Interviewer: The target is a FadR family transcriptional regulator from Actinomycetes.

Target sequence: MSAQQTGDGVRMPFPAGDTSPFQRTSAVSAVARRLLAELTSGGFASGTRLPAERELAATLQVSRSTLREAMAALDLLGIIEIRPGSGSYLRQPSTELLSQALQWGLMLGEPGTQDLVEIREHLEVLAARLAADRADAAGLDRLGAIVARMRTAGSVETFVQADLDFHLEVAALAGNTVLADLLRGVRSLLLAWFDRTLRVEGTMAATLREHEAVHEAIRDGDPDRAERSMQALMDAADLRLAESLGSG

Starting nanobody, numbered sequentially: QVQLQESGGGLVQAGGSLRLSCAASGRTDSIKVMGWFRQAPGKEREFVAAIRWSGGGTYDADSVKGRFAISRDNAKNTVYLQMNSLKPEDTAVYYCAAAREDPNPKGLLWYIYWGQGTQVTVSS

Folding the sequences together gives this model.
């Protein structure tokens, strides 16, 4: 229900009028979406300087105030960088836009750590299943090489890096770029949190066997087994983490 | 520092033709792309056609492909839009525009020089 245009004793929940803050916010959102669409359609290099704010406002037929607010929103999203006195610049094409949105959710208190762990587990299981259907010979070779690095790791640090590479490679072999981006983002948010579980003494051999089971299922092209094996890997990691936290 | 002047608009019956012209003056050595946009009442500006100043590559919106042709005369710093088989849906103010950079000839953002516009009205 739109706000009352003019009021004379009876008030709607929102202010009426063309210059109300809510109407300007709606116009700002439209301009931000327009800018986003233009900036994401063209394959522009990171660091490309945008035209001056005055020029952009004229081009888009909006007030400078509306444009400035829209540009601030894109700056906050990490799409552009506003450098006071110097101008505005396109940031790297964002392979991390999704991770940034998730960081926003965490900073605002929306998803707790447990919720992020839960969704990560479902995404990893889906990725393993898809990889079993879609991995090519080169991808299977790369995954096997990562497992070999885990097997021959001489330190916890080397083992942890190979573990991270394993999950990233499975996500890549799933052949769904949105899934890979989501997993990269969630992993980034949880990296320090999960690092402790991989450092628990005595877990590397068990963790290796769990990863080998997933690798074998993917190599054999068996999506159901890949799904079950990754679920088992996730369940075992959860149990180790719970025992680690509870043993204090 | 670049001024653009459109001409050639007017009233025409459906199926007819018009040719728009846009003369550029001022610091025209900085122009990389020239193009045409249009704006119908109540709608946002939409891309119509563009031509690269160097190399001559042309770009058309799908809605006008096969009907409109953009061309240029570099000696006169002028671009033309030949509009054939006009439809009532082509009714709009047509704007000439120019960009100093060429990151996306179909994209609006880098067109920073604009003409005043010329009305094209196609009656049924």
């Amino acid at each position: 229900m739109s706000a009352q245009q003019t009021g004379d004793g009876v008030r709607m929940p929102f202010p009426a009028g063309d210059t109300s803050p809510f109407q300007r916010t709606s116009a700002v959102s439209a301009v931000a979406r327009r800018l986003l669409a233009e900036l994401t359609s063209g394959g522009f290099a990171s660091g490309t300087r945008l035209p001056a704010e005055r020029e952009l406002a004229a081009t888009l037929q909006v007030s400078r105030s509306t444009l400035r607010e829209a540009m601030a929103a894109l700056d906050l999203l990490g799409i552009i960088e506003i450098r006071p006195g110097s101008g505005s610049y396109l940031r790297q094409p964002s392979t991390e836009l999704l991770s940034q949105a998730l960081q926003w959710g965490l900073m605002l208190g929306e998803p707790g750590t447990q919720d992020l762990v839960e969704i990560r587990e479902h995404l990893e299981v889906l990725a393993a299943r898809l990889a079993a259907d879609r991995a090519d010979a080169a991808g299977l070779d790369r995954l096997g090489a990562i497992v070999a690095r885990m097997r021959t790791a001489g330190s916890v640090e080397t083992f942890v890096q190979a573990d991270l590479d394993f999950h990233l490679e499975v996500a890549a072999l799933a052949g769904n770029t949105v899934l890979a981006d989501l997993l990269r983002g969630v992993r980034s948010l949880l990296l320090a949190w999960f690092d402790r579980t991989l450092r628990v003494e005595g877990t590397m051999a068990a963790t290796l066997r769990e990863h080998e089971a997933v690798h074998e299922a993917i190599r054999d092209g068996d999506p159901d087994r890949a799904e079950r094996s990754m679920q088992a890997l996730m369940d075992a990691a959860d149990l180790r983490l719970a025992e680690s936290l509870g043993s204090g | 520092q670049v001024q653009l002047q459109e001409s050639g608009g007017g009233l025409v019956q459906a199926g007819g033709s018009l040719r728009l012209s846009c003369a550029a003056s001022g610091r025209t050595d900085s122009i990389k792309v020239m193009g045409w946009f249009r704006q119908a009442p109540g709608k946002e500006r939409e891309f119509v056609a563009a031509i690269r100043w160097s190399g001559g590559g042309t770009y058309d919106a799908d809605s006008v492909k096969g009907r409109f042709a953009i061309s240029r005369d570099n000696a006169k710093n002028t671009v033309y839009l030949q509009m054939n088989s006009l439809k009532p849906e082509d009714t709009a103010v047509y704007y000439c525009a120019a960009a100093r950079e060429d990151p996306n000839p179909k994209g609006l953002l880098w067109y920073i020089y604009w003409g005043q516009g010329t009305q094209v009205t196609v009656s049924s």

Designer: Every structure and binding effect here is a computer prediction, not a measurement.

Interviewer: True or false: Gly107Ser/Leu108Ile/Leu109Lys, in the binder's CDR3 loop, changes predicted binding very little.

Designer: False; predicted binding deteriorates, and the mutant has no reliable pose. In the baseline, our best design so far, binder Leu109 nestles among target Leu35, Glu38, Leu39, Leu56 and Leu60. Burying a charged lysine in that mostly greasy patch is probably costly, though the three substitutions share the blame.

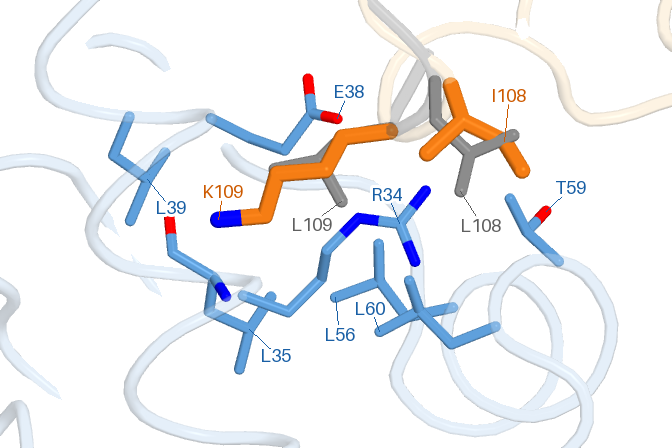
Leu109Lys and Leu108Ile overlaid on the baseline pose near target Leu35, Glu38, Leu39 and Thr59, with old side chains gray, new ones orange and target residues blue. Only one of the repeated predictions is pictured each time, with dashes for its possible hydrogen bonds; the text goes by what most predictions agree on, which may be fewer bonds.

Interviewer: Is Arg100Trp/Pro103Leu/Leu109Thr predicted to bind better, worse or the same?

Designer: Worse, again without a trustworthy pose. Binder Arg100 forms a salt bridge with target Glu55, which tryptophan cannot do, and Pro103 rests on target Phe44. Threonine is also smaller and more polar than Leu109, so several losses could contribute.

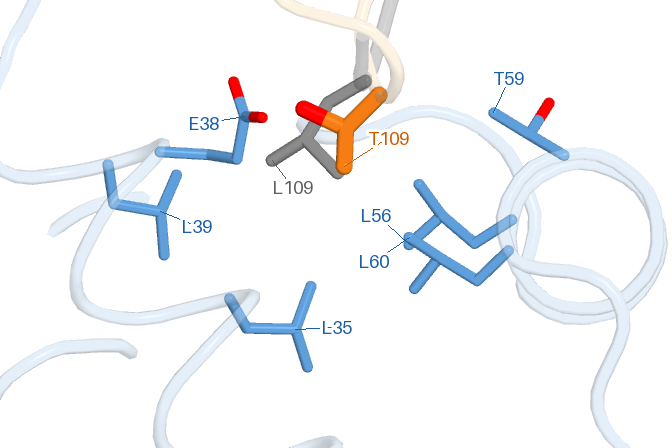
Leu109Thr overlaid on the baseline pose beside target Leu35, Leu39, Leu56 and Leu60.

Interviewer: Were the binder to carry Pro103Asp/Asn104Tyr/Gly107His, how would it fare?

Designer: Likely on par with the baseline. Binder Tyr104 keeps asparagine's contact with target Phe44 and adds hydrogen bonds to Thr48 and the Ala45 backbone, while binder His107 lies against target Gly42 and Phe44. But Asp103 loses proline's contact and the pose shifts, costing binder Leu108 its backbone hydrogen bond to target Glu38, and binder Ile112 its contact with target Pro51. Gains and losses seem to cancel, so the baseline stays.

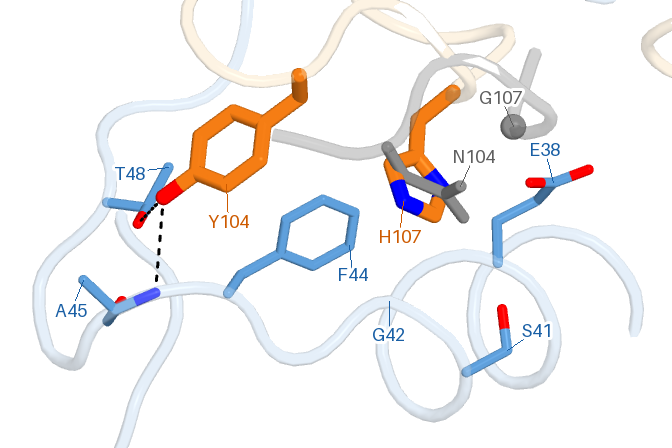
Asn104Tyr and Gly107His with target Gly42, Phe44, Ala45 and Thr48.

Interviewer: What would you expect Leu108Ile alone to do to binding strength?

Designer: Probably strengthen it greatly, making this the new baseline. Like leucine, binder Ile108 touches target Thr59 and hydrogen-bonds through its backbone to Glu38, but it also packs against that glutamate. Isoleucine branches closer to the backbone, which may steady the loop and improve its fit to the target's helices.

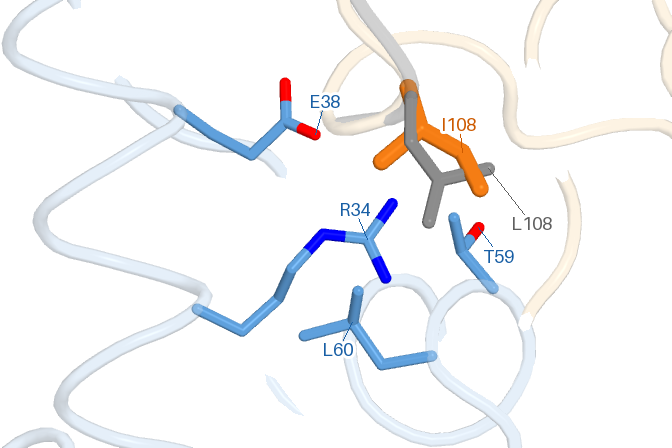
Leu108Ile beside target Arg34, Glu38, Thr59 and Leu60.

Interviewer: Can I order Pro103Tyr/Leu109Ile/Ile112Val without worrying about losing binding?

Designer: No, predicted binding drops sharply, and no dependable pose emerges. These substitutions alter three contacts at once: binder Pro103 with target Phe44, Leu109 with the target's leucine patch, and Ile112 with target Pro51 and Glu55. All the replacements remain suited to hydrophobic packing, so the contacts offer no clear explanation.

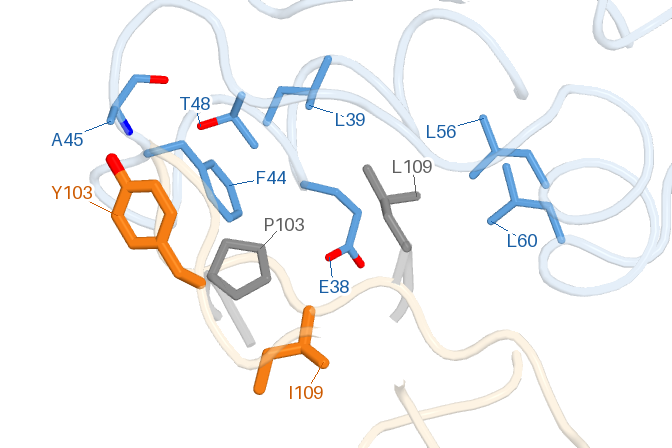
Leu109Ile and Pro103Tyr overlaid on the baseline pose near target Leu39, Phe44, Thr48 and Leu56.

Interviewer: True or false: Arg100Ile makes little difference to predicted binding.

Designer: False; predicted binding deteriorates badly, leaving the pose uncertain. Isoleucine cannot replace the salt bridge from binder Arg100 to target Glu55. As the only substitution, it shows that this CDR3 position matters, plausibly through its charge.

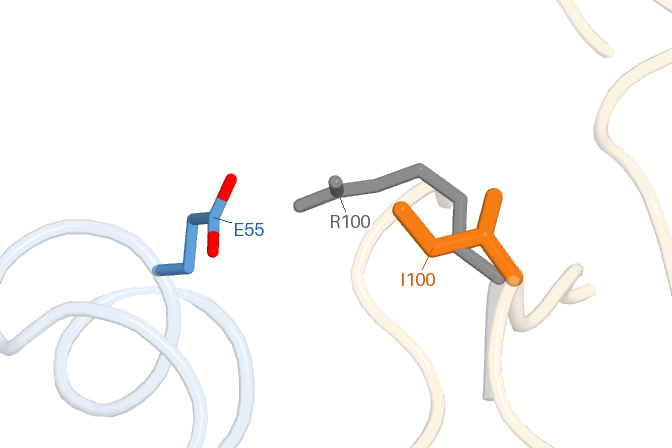
Arg100Ile overlaid on the baseline pose beside target Glu55.

Interviewer: Does Pro103Tyr/Gly107Ser/Leu109Ile come out better, worse or the same?

Designer: Better in the prediction, and it becomes the baseline. Binder Tyr103 reaches target Thr48 as well as Phe44, and Ser107 hydrogen-bonds to target Glu38, which glycine only grazes. Binder Asn104 gains a hydrogen bond to target Ser41. These gains apparently outweigh Ile108 losing its backbone bond and Ile109 keeping only target Glu38, Leu39 and Leu56. Tyr103 and Ile109 also appear in a much poorer mutant, so their companions matter.

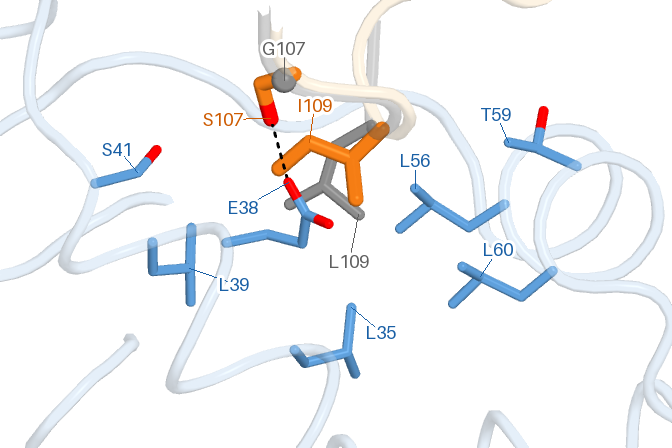
Leu109Ile and Gly107Ser with target Glu38, Leu39, Ser41 and Leu56.

Interviewer: How would a binder carrying Lys106Arg fare?

Designer: Likely level with the baseline, which stays. Neither side chain at this CDR3 position makes lasting contact with the target, and the positive charge is preserved.

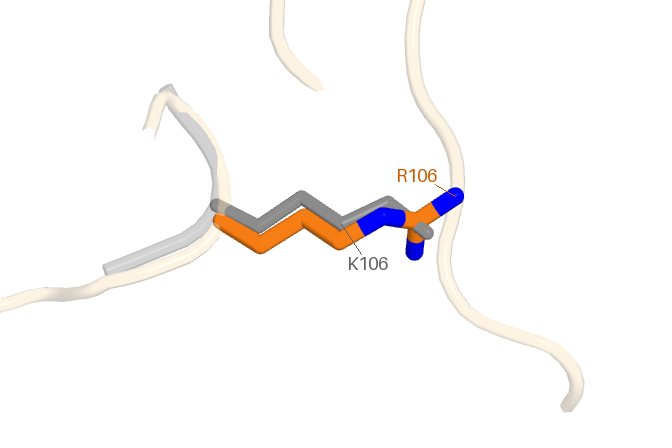
Lys106Arg, with no target residue close enough to draw.

Interviewer: What effect do you expect from Arg100Asn/Ser107Thr/Trp110Leu?

Designer: Probably much weaker binding, with no convincing pose. Binder Trp110 spans target Phe44, Thr48, Leu50 and Pro51, a loop surface that leucine is probably too small to cover. Threonine keeps Ser107's hydroxyl but adds bulk. Arg100 has no stable target contact in this baseline, so any cost of replacing it may involve loop shape or longer-range attraction.

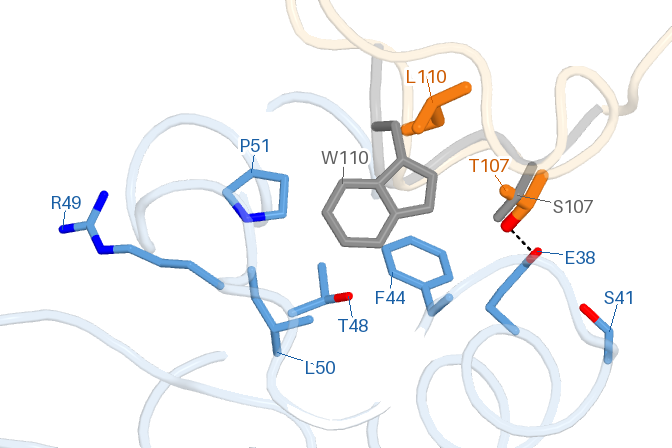
Trp110Leu and Ser107Thr near target Glu38, Phe44, Thr48, Leu50 and Pro51.

Interviewer: Can I order Tyr103Leu/Ser107Asn/Ile112Val and expect to keep binding?

Designer: No, binding likely drops. Binder Leu103 only brushes target Thr48, whereas tyrosine lies against both it and Phe44. Binder Asn107 hydrogen-bonds to target Glu38 and Ser41, but Asn104 loses its own bond to Ser41. Val112 keeps isoleucine's contacts, so the missing aromatic ring is a plausible cause.

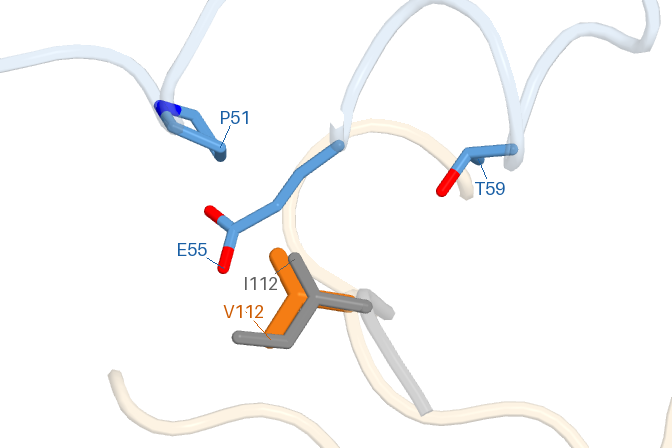
Ile112Val beside target Pro51, Glu55 and Thr59.

Interviewer: True or false: Arg100Gly/Ser107Asn/Ile109Val leaves predicted binding about where it is.

Designer: False; predicted binding falls steeply, and the binder cannot be placed reliably. Glycine removes the arginine's charge and may loosen CDR3, while valine offers less than Ile109 to target Leu39 and Leu56. Asparagine also replaces the serine bonded to target Glu38. No single cause is isolated, but this fits the other mutants lacking Arg100.

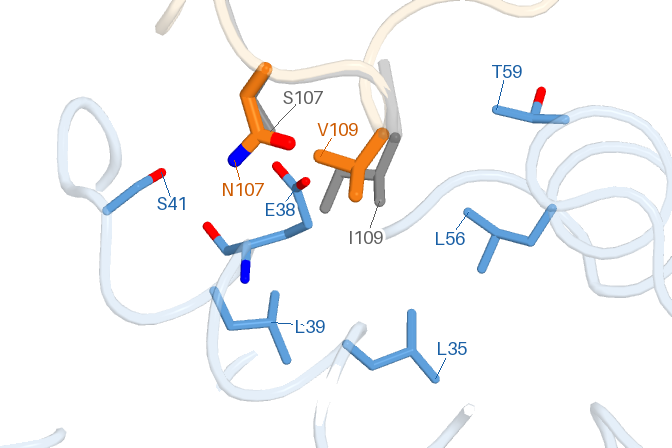
Ile109Val and Ser107Asn overlaid on the baseline pose near target Glu38, Leu39, Ser41 and Leu56.

Interviewer: Is Ser54Asp/Tyr103Gly/Trp110Phe better, worse or the same?

Designer: Much worse, by prediction. Binder position 54, in CDR2, has no persistent contact either way. Gly103 gives up tyrosine's packing, and Phe110 touches the same target residues as tryptophan with a smaller ring. The binder's framework residues Gln39 and Arg45 also lose their hold on target Gln61 and the Thr59 backbone. Less aromatic bulk may leave the whole binder less firmly seated.

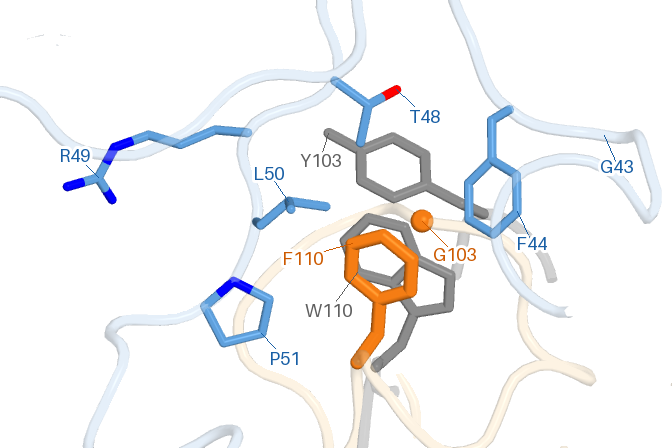
Trp110Phe and Tyr103Gly with target Phe44, Thr48, Leu50 and Pro51.

Interviewer: Suppose the binder carries Ser30Ile/Asn104Gly/Ile112Val. How does it fare?

Designer: Likely better, and it takes over as the baseline. Binder position 30, in CDR1, makes no regular contact before or after. Gly104 gives up the hydrogen bond to target Ser41, and Val112 still meets target Pro51 and Glu55. The binder's framework Glu44 gains packing against target Arg34, while Ile108 loses its packing against target Glu38. These exchanges don't clearly explain the gain, though glycine may let the loop relax.

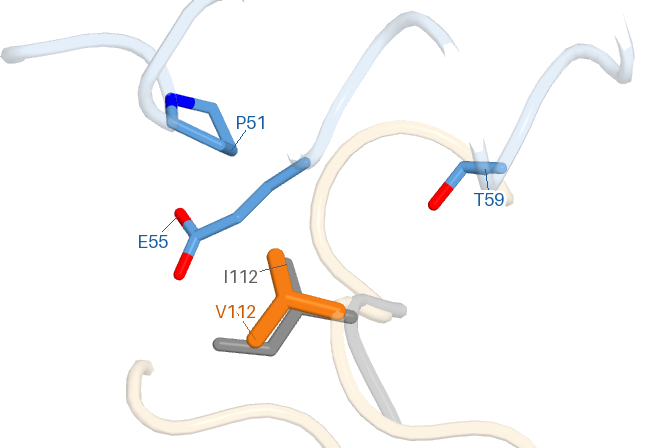
Ile112Val with target Pro51, Glu55 and Thr59.

Interviewer: What should Ser107His/Ile109Leu/Tyr111Trp do to binding, if anything?

Designer: Probably weaken it severely. Binder His107 trades serine's hydrogen bond to target Glu38 for contact with Phe44. Binder Leu109 regains target Leu35 and Leu60, and Trp111 keeps tyrosine's backbone bond to target Thr59. However, the pose shifts, breaking the salt bridge from binder Glu44 to target Arg34 and the bond from binder Arg45 to the target's Ala58 backbone. The extra hydrophobic contact apparently cannot compensate.

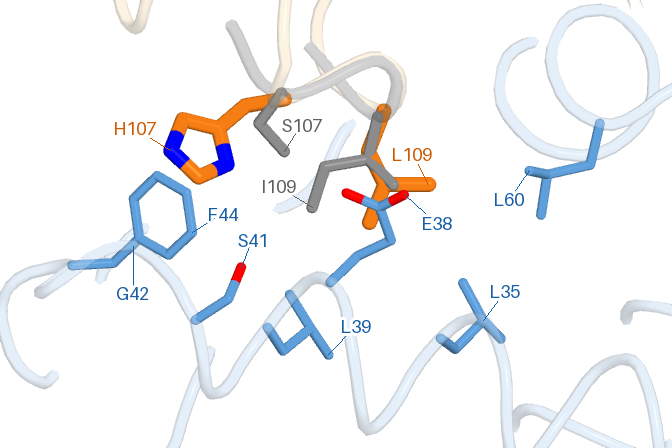
Ile109Leu and Ser107His with target Leu35, Glu38, Phe44 and Leu60.

Interviewer: Which design is best overall?

Designer: The one carrying Ser30Ile/Pro103Tyr/Asn104Gly/Gly107Ser/Leu108Ile/Leu109Ile/Ile112Val. It is predicted to bind far better than the starting nanobody, with a confidently modelled interface.

Final sequence: QVQLQESGGGLVQAGGSLRLSCAASGRTDIIKVMGWFRQAPGKEREFVAAIRWSGGGTYDADSVKGRFAISRDNAKNTVYLQMNSLKPEDTAVYYCAAAREDYGPKSIIWYVYWGQGTQVTVSS

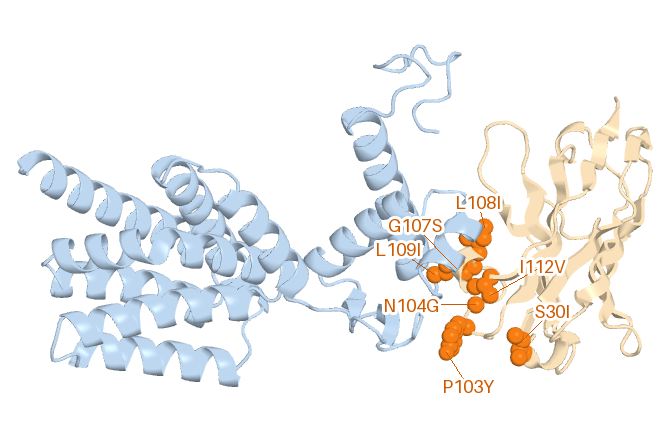
The whole final complex, with the target pale blue, the binder pale orange and side chains that differ from the start as orange spheres.

Interviewer: What does this target want from a binder?

Designer: The predictions favor a hydrophobic stretch in CDR3: isoleucine at 108 against target Thr59, isoleucine or leucine at 109 against target Leu39 and Leu56, and valine or isoleucine at 112 against target Pro51 and Glu55. They also favor large aromatics, with Trp110 covering the target's loop from Phe44 to Pro51 and Tyr103 beside target Thr48.

Polar contacts complete the interface. Binder Arg100 pairs with target Glu55 in the final model, Ser107 bonds to target Glu38, and the Tyr111 backbone to target Thr59. From the framework, Glu44 pairs with target Arg34, while Gln39, Arg45 and Trp114 hold the target's Ala58 to Gln61 segment.

The models argue against replacing Arg100. On evidence from combined substitutions only, they also discourage charged or small residues at 109, smaller ones at 110, and changes that pull the framework off its contacts.